# A nanobody against a Massilia phasin domain

The surface covered by this nanobody was mostly helical, with nonpolar patches of leucine, isoleucine, alanine and proline set among charged side chains and bordered by loops. It belonged to a phasin domain-containing protein from Massilia. All structures and outcomes described here were computed, and none was checked by experiment.

Target sequence: MERDENKRQPSSNDGPAGQAGSSVDRLRPWRRISSQLVALIGESGFCALFGRALRTMAVRYEWLSVNAARKSIDGLLSELERDLAGAERAMADIANAELLNTFTRQLSTLIGEALTARLLAHATAPEQDGPEDVQEHK

Starting nanobody: EVQLVESGGGLVQPGGSLRLSCVGSGRTSSFISMGWYRQAPGQEPEFLARIFFGNITEYADSVKGRFTISRDLAKSTVYLQMDYLKPEDTAVYYCNARLLADFSDAWGQGTQVTVSS

Backbone model:
């Protein structure tokens, strides 16, 4: 058996989870999704869905002060980043995940599950790094 | 910090069914997706199924209609129901989760599924 896929699985990202570092980029999925989605539904479409998702969560997350009527992606995401950075880490993660969950559910009702899945797969892929999608395995 | 624990593998006859489970630990609410891959000896790894936030699912064509992915929204648990199993489904099955924080992958240790008469 030749290839000892080292247990980190190595050559690519199969090693230890995550980059170390003190900062968590909670906005990365949002930037990736918005970048894909603008070509399809425009900035105004993204902002409308984002604002709707915020309003859906408003009662449960009163500490989010993002202006749900804002008409720029950069404005919405900048305000979200500020609110999440000011919250307890676990609560910020939970709120961000719920907002992503709500947003994508609403998107799926608008454009259908198949297209939504394709967009999410593309938007959340690791950066291009080689032919192996699951680096060696181990 | 993130660990994934698979269970449910084993020996099954052709035509049979098996259900795999994978429990994530740590900050499990922070996953973009959870899913399943498999690898048979001497083969490239194969994507099988994935479930994203919003319960959006994706399947490889090779298993569509026979395998069903689902999750427990209250926990970071993903399941793979495998029906009408064939000998060519014999492989080690790996749970995967993609992390929200940096899009890196976490992997389980794998569970063996053997389909043999």
């Amino acid at each position: 058996m030749e290839r000892d896929e080292n247990k980190r699985q190595p050559s690519s990202n199969d090693g230890p989870a995550g980059q170390a570092g003190s900062s968590v980029d909670r906005l990365r999925p949002w930037r990736r999704i918005s970048s894909q989605l603008v070509a399809l539904i425009g900035e105004s479409g993204f902002c409308a869905l984002f604002g709707r998702a915020l309003r859906t969560m408003a009662v449960r997350y009163e500490w989010l002060s993002v202006n749900a009527a804002r008409k720029s992606i950069d404005g919405l995401l900048s305000e979200l980043e500020r609110d999440l950075a000011g919250a307890e880490r676990a609560m910020a993660d939970i709120a961000n995940a719920e907002l992503l969950n709500t947003f994508t559910r609403q998107l799926s009702t608008l454009i259908g599950e198949a297209l939504t899945a394709r967009l999410l797969a593309h938007a959340t892929a690791p950066e291009q790094d080689g032919p192996e999608d699951v680096q060696e395995h181990k | 910090e993130v660990q994934l624990v698979e269970s449910g593998g084993g020996l099954v006859q052709p035509g049979g069914s098996l259900r795999l489970s994978c429990v994530g630990s740590g900050r499990t609410s922070s996953f973009i997706s959870m899913g399943w891959y498999r690898q048979a000896p001497g083969q490239e790894p194969e994507f099988l199924a994935r479930i994203f936030f919003g319960n959006i699912t994706e399947y490889a064509d090779s298993v569509k209609g026979r395998f069903t992915i689902s999750r427990d929204l209250a926990k970071s648990t993903v399941y793979l129901q495998m029906d009408y199993l064939k000998p060519e489904d014999t492989a080690v099955y790996y749970c995967n989760a993609r992390l929200l924080a940096d899009f890196s992958d976490a992997w389980g240790q794998g569970t063996q599924v053997t389909v043999s008469s």

Residues are numbered sequentially along each chain, with no antibody numbering scheme. Each round was made from the running best and compared with it.

## The aromatic side chains of CDR2 and CDR3

Round 1 put tyrosine in place of the binder's Phe53, and predicted engagement with the target was severely impaired. This CDR2 phenylalanine had rested against target Ile33, Leu100, Asn101, Thr104 and Leu120, with a backbone hydrogen bond to Thr104. The variant could not be placed reliably. An added hydroxyl may have been hard to accommodate in such a nonpolar patch.

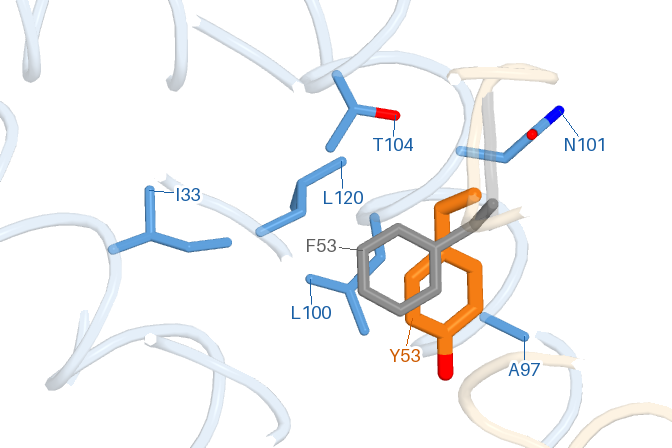
Tyrosine in place of Phe53 near target Ile33, Leu100 and Leu120, with the old side chain gray, the new one orange and target residues blue. In every panel, a dashed line is a polar contact in that particular model; the discussion ignores those that don't recur across predictions.

In round 2, with tryptophan in place of Phe53, computed affinity declined relative to the running best. The larger ring reached target Pro29 and Thr124 but left Leu120, and the pose shifted. Binder Leu100 lost touch with the target's Leu100, and binder Asp102 lost its backbone hydrogen bond to target Arg28. The extra bulk seemed to displace the binder.

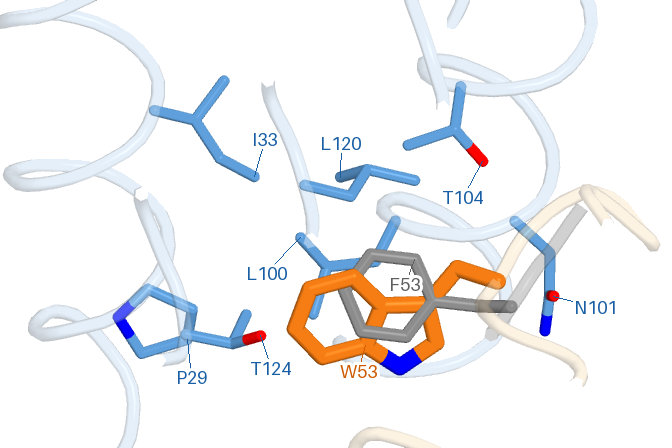
Tryptophan in place of Phe53, with target Pro29, Ile33, Leu120 and Thr124.

Bearing tryptophan in place of Phe103 in round 3, the binder was predicted to bind more strongly. Both rings lay against target Arg28, Pro29, Arg32 and Thr124, but the broader indole probably covered the proline and arginines better. Binder Leu100 gained a contact with target Ala97, although Asp102 lost its bond to target Arg28. This became the running best.

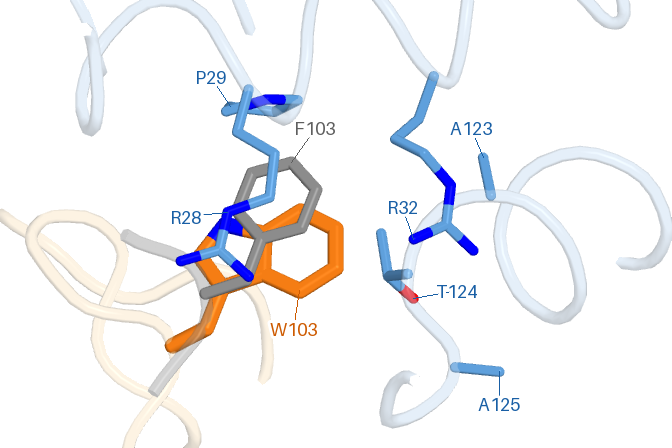
Tryptophan in place of Phe103, with target Arg28, Pro29, Arg32 and Thr124.

The round 4 sequence, containing leucine in place of Phe53, bound far more loosely in the model. No dependable pose emerged to replace the ring's packing on target Ile33, Leu100, Thr104 and Leu120. Since leucine is also nonpolar, the site apparently needed phenylalanine's size and flat shape as well.

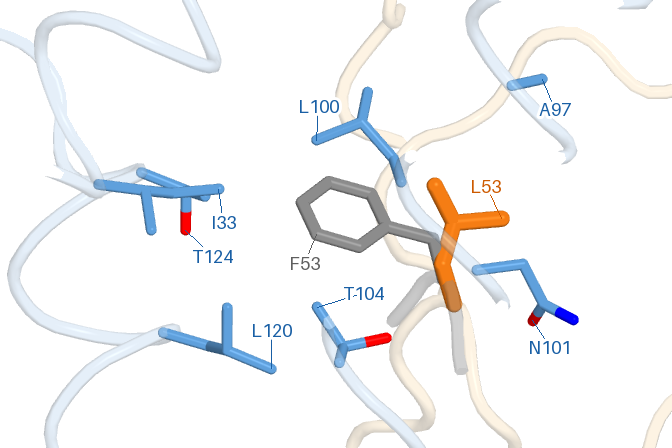
Leucine in place of Phe53, with target Ile33, Leu100, Thr104 and Leu120.

When the binder carried glutamine in place of Gly54 in round 5, its predicted affinity fell sharply. The glycine backbone had hydrogen-bonded to target Asn101, and the variant had no trustworthy pose. Glycine permits close approaches and tight turns, either of which a side chain could have obstructed.

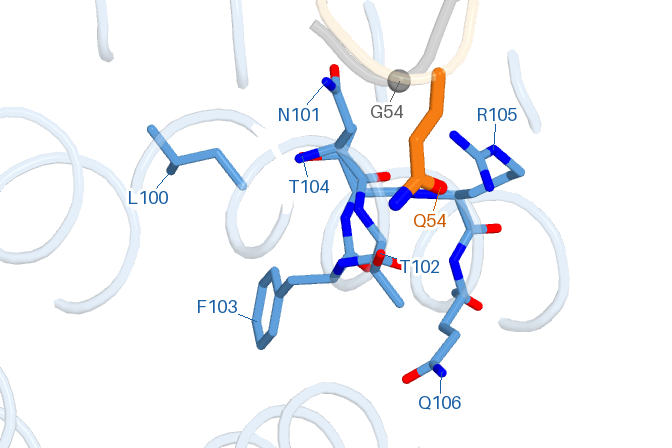
Glutamine in place of Gly54, laid onto the earlier pose beside target Asn101, Thr104 and Arg105.

Round 6 combined glycine in place of Phe53, alanine in place of Gly54 and methionine in place of Trp103, and modelled engagement was greatly impaired. The binder no longer docked convincingly. It had given up the rings facing target Leu100 and Arg28 and altered the turn beside target Asn101, so no single replacement could be blamed.

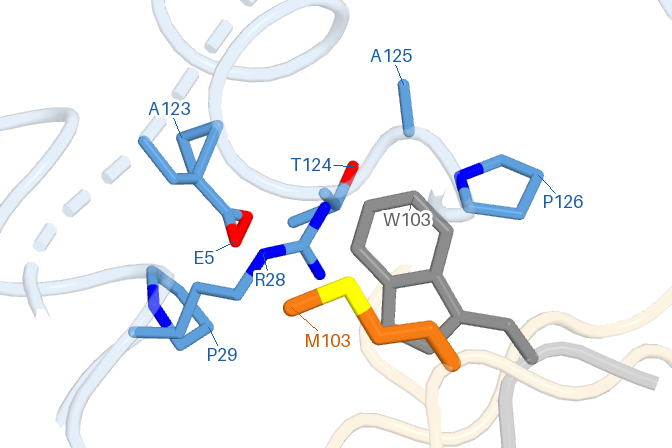
Methionine in place of Trp103, with target Arg28, Pro29, Thr124 and Pro126.

## The rim formed by CDR1 and CDR3

Round 7 brought glutamine in place of Arg27, tyrosine in place of Ser29 and glycine in place of Ala101, and affinity declined in silico. Binder positions 27 and 29 had only grazed target Arg89 and Ile94, and now made no lasting contact. Gly101 brushed target Val24 as well as Asp25, which the alanine had skimmed. These faint contacts did not explain the decline.

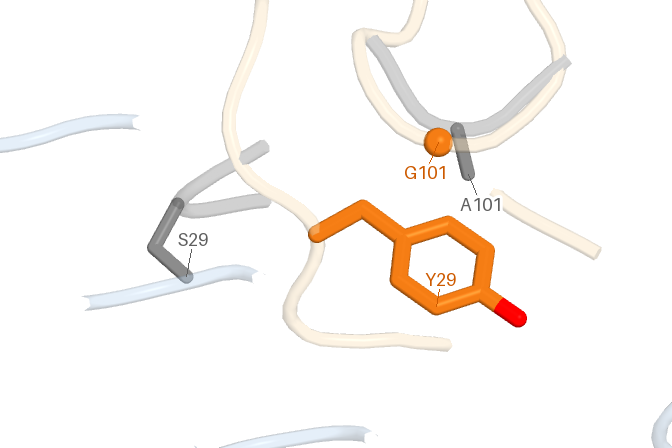
Tyrosine in place of Ser29 and glycine in place of Ala101, with the old binder laid onto the new pose and no target residue near enough to draw.

Bearing aspartate in place of Ala101 in round 8, the binder was expected to bind less strongly. A light touch on target Asp25 gave way to equally light ones on Ser23 and Val24. Repulsion between the two aspartates was a possible cause.

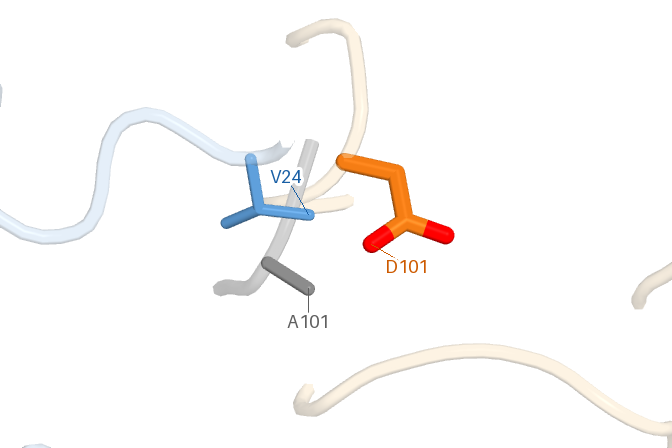
Aspartate in place of Ala101, beside target Val24.

The round 9 sequence contained histidine in place of Ser30, tyrosine in place of Arg98 and lysine in place of Trp103, and was predicted to bind much more loosely. Its pose was unresolved. Ser30 had scarcely met target Asp93, whereas Arg98 had bonded to the backbone of target Thr124 and rested on Pro126. Swapping the indole for a positive charge near target Arg28 and Arg32 was a plausible, though unisolated, liability.

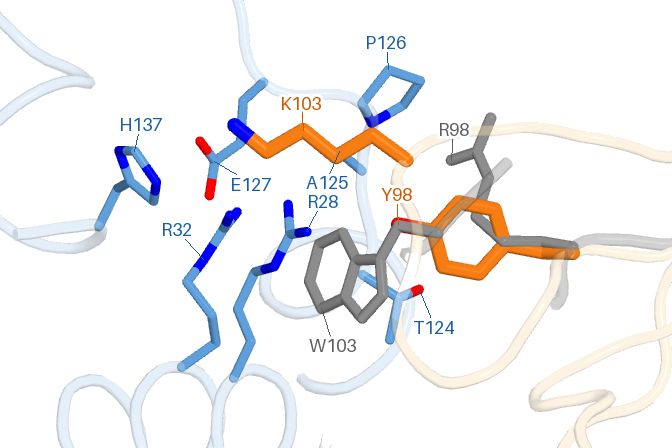
Lysine in place of Trp103 and tyrosine in place of Arg98, laid onto the earlier pose near target Arg28, Arg32, Thr124 and Pro126.

## CDR2 and its neighbouring loops along the helices

When the binder carried leucine in place of Glu58 in round 10, its predicted affinity rose. The CDR2 glutamate had hardly reached target Ala121, while leucine settled against Ala117, a nonpolar surface that offers a carboxylate little. Backbone hydrogen bonds formed from binder Phe53 and Gly54 to target Thr104, and Trp103 bonded to the backbone of target Ala125. Binder Leu100 left target Ala97 and Leu100. This became the running best.

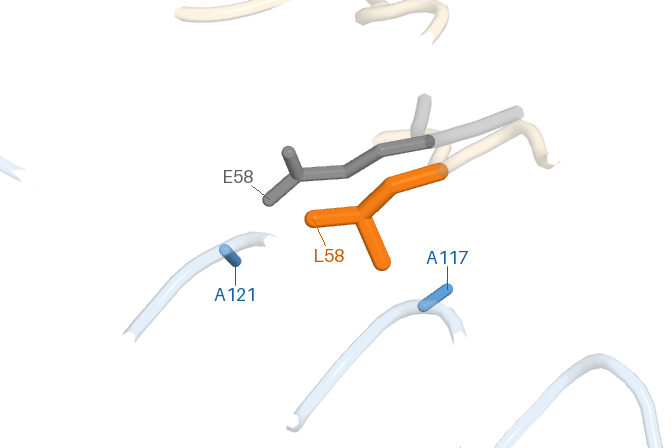
Leucine in place of Glu58, with target Ala117 and Ala121.

Round 11 introduced asparagine in place of Ser30, tyrosine in place of Phe53 and leucine in place of Trp103, and computed engagement was heavily impaired. In a shifted pose, Asn30 grazed target Asp93, and Tyr53 traded target Pro29 for Asn101. Leu103 kept target Arg28 and Thr124 but lost Pro29, Arg32, Pro126, Glu127 and the bond to Ala125. Both the smaller side chain and the tyrosine, unfavourable alone earlier, may have contributed.

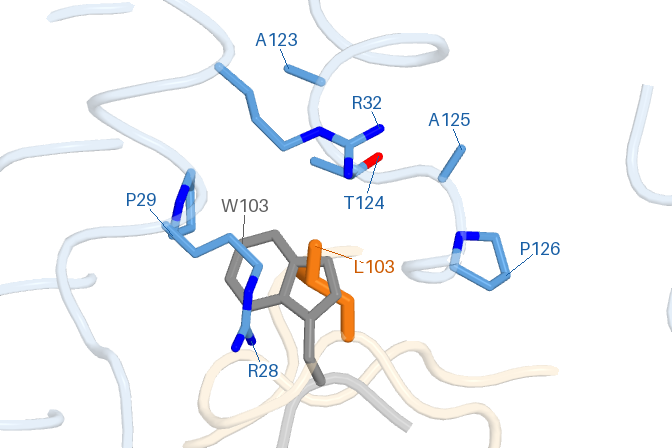
Leucine in place of Trp103, with the old binder laid onto the new pose near target Arg28, Pro29, Arg32 and Pro126.

In round 12, with phenylalanine in place of Ser29, arginine in place of Phe53 and glycine in place of Asn55, affinity declined steeply in silico. No credible pose was found. Ser29 had sat against target Asp93, and Asn55 had only skimmed target Arg105 and Glu113. A charge in Phe53's nonpolar site was the likeliest problem, though it was not tested alone.

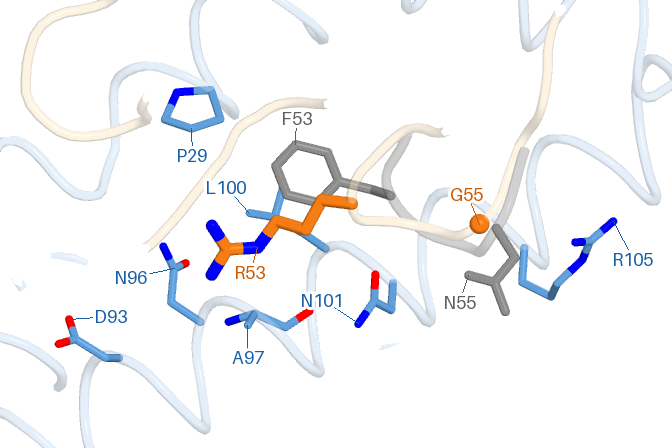
Arginine in place of Phe53 and glycine in place of Asn55, laid onto the earlier pose near target Pro29, Leu100, Asn101 and Arg105.

Bearing valine in place of Ser29, leucine in place of Gly54 and phenylalanine in place of Leu100 in round 13, the binder was predicted to bind far less strongly. Its placement became uncertain. Ser29 had touched target Asp93, binder Leu100 had packed on target Val24 and Pro29, and Gly54 had bonded through its backbone to target Asn101, Thr104 and Arg105. Crowding at position 54 would fit round 5, but all three replacements added bulk.

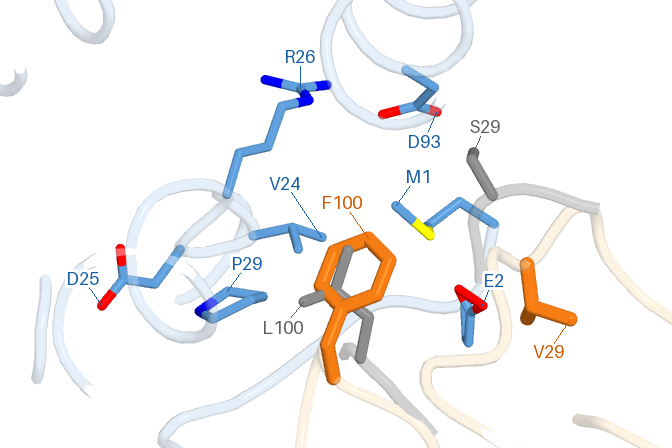
Phenylalanine in place of Leu100 and valine in place of Ser29, laid onto the earlier pose near target Val24, Pro29 and Asp93.

The round 14 sequence, containing serine in place of Arg27, valine in place of Ile56 and valine in place of Leu58, bound much more loosely in the model. Arg27's salt bridge to target Asp93 vanished, Val56 no longer reached target Glu113, and Val58 only brushed target Ala117. The pose moved, and CDR2 lost its backbone bonds to target Thr104 and Arg105. Together, the shorter side chains may have left the binder poorly seated.

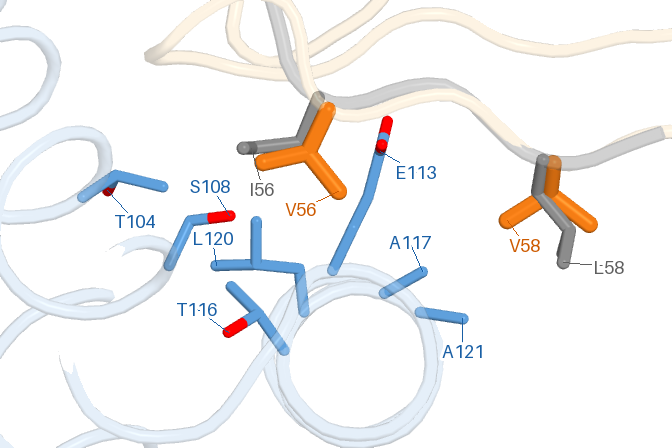
Valine in place of both Ile56 and Leu58, with target Glu113, Thr116, Ala117 and Leu120.

## The target's C-terminal region

When the binder carried leucine in place of Arg98, tyrosine in place of Asp102 and tyrosine in place of Asp105 in round 15, its predicted affinity rose. Leu98 gave up the hydrogen bond to target Thr124 but packed on that residue and Pro126. Tyr102 only grazed target Gln9 and Ala20, much as the aspartate had grazed Arg28. Tyr105, at a position previously without steady contact, lay on target Pro126 and hydrogen-bonded to Glu136.

As the pose shifted, binder Arg27 met target Arg89, framework Phe47 met target Gln135, and Trp103 formed a backbone-to-backbone bond with target Glu127, while Gly54 lost its bond to target Arg105. Better coverage of the proline and the acidic tail may have helped, although credit could not be divided. This became the running best.

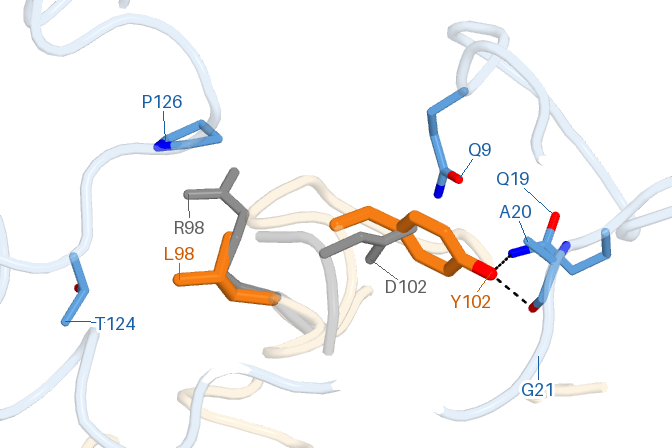
Leucine in place of Arg98 and tyrosine in place of Asp102, with the old binder laid onto the new pose near target Gln9, Ala20, Thr124 and Pro126.

Round 16 put valine in place of Ile56, and predicted engagement was roughly preserved. Valine kept target Thr116, Ala117 and Leu120 but lost Glu113. With a shift in pose, binder Phe53 gained target Asn101 and Phe47 left target Gln135. This suggested that the same replacement was not the main cause of round 14's loss, though the background differed. The running best kept isoleucine.

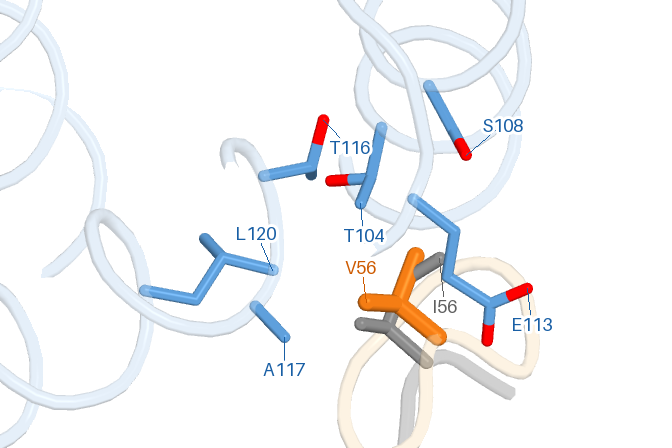
Valine in place of Ile56, with target Glu113, Thr116, Ala117 and Leu120.

## The interface as a whole

The best design came from round 15 and carried Leu58, Leu98, Tyr102, Trp103 and Tyr105. Its predicted binding was far better than the starting design's, and its interface was modelled with confidence.

Final nanobody: EVQLVESGGGLVQPGGSLRLSCVGSGRTSSFISMGWYRQAPGQEPEFLARIFFGNITLYADSVKGRFTISRDLAKSTVYLQMDYLKPEDTAVYYCNALLLAYWSYAWGQGTQVTVSS

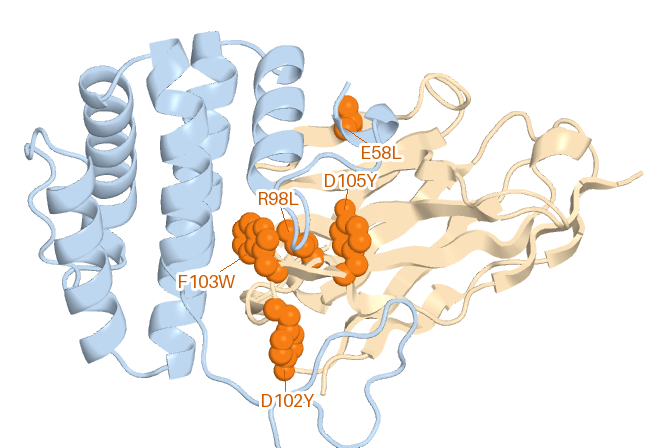
The final complex, with the target pale blue, the binder pale orange and side chains that differ from the start as orange spheres.

The predictions favoured two aromatic anchors on the binder: phenylalanine at 53 against target Pro29, Ile33, Leu100 and Thr104, and tryptophan at 103 across target Arg28, Pro29, Arg32 and the loop around Pro126. They favoured glycine at 54, with its backbone close to target Asn101, and isoleucine or valine at 56 against target Ala117 and Leu120. Leucine was preferred to glutamate at 58, where it first met target Ala117 and finally lay on Glu136. Leu98, Tyr102 and Tyr105 were favoured as a set, with Leu98 and Tyr105 covering target Pro126, and Tyr105 joining binder Tyr37 and Arg50 in bonding to target Glu136.

The predictions argued against every replacement tried for Phe53, a side chain at 54 and aspartate at 101. Non-aromatic residues at 103 and the loss of Arg27 also looked unfavourable, although these were only tried alongside other replacements.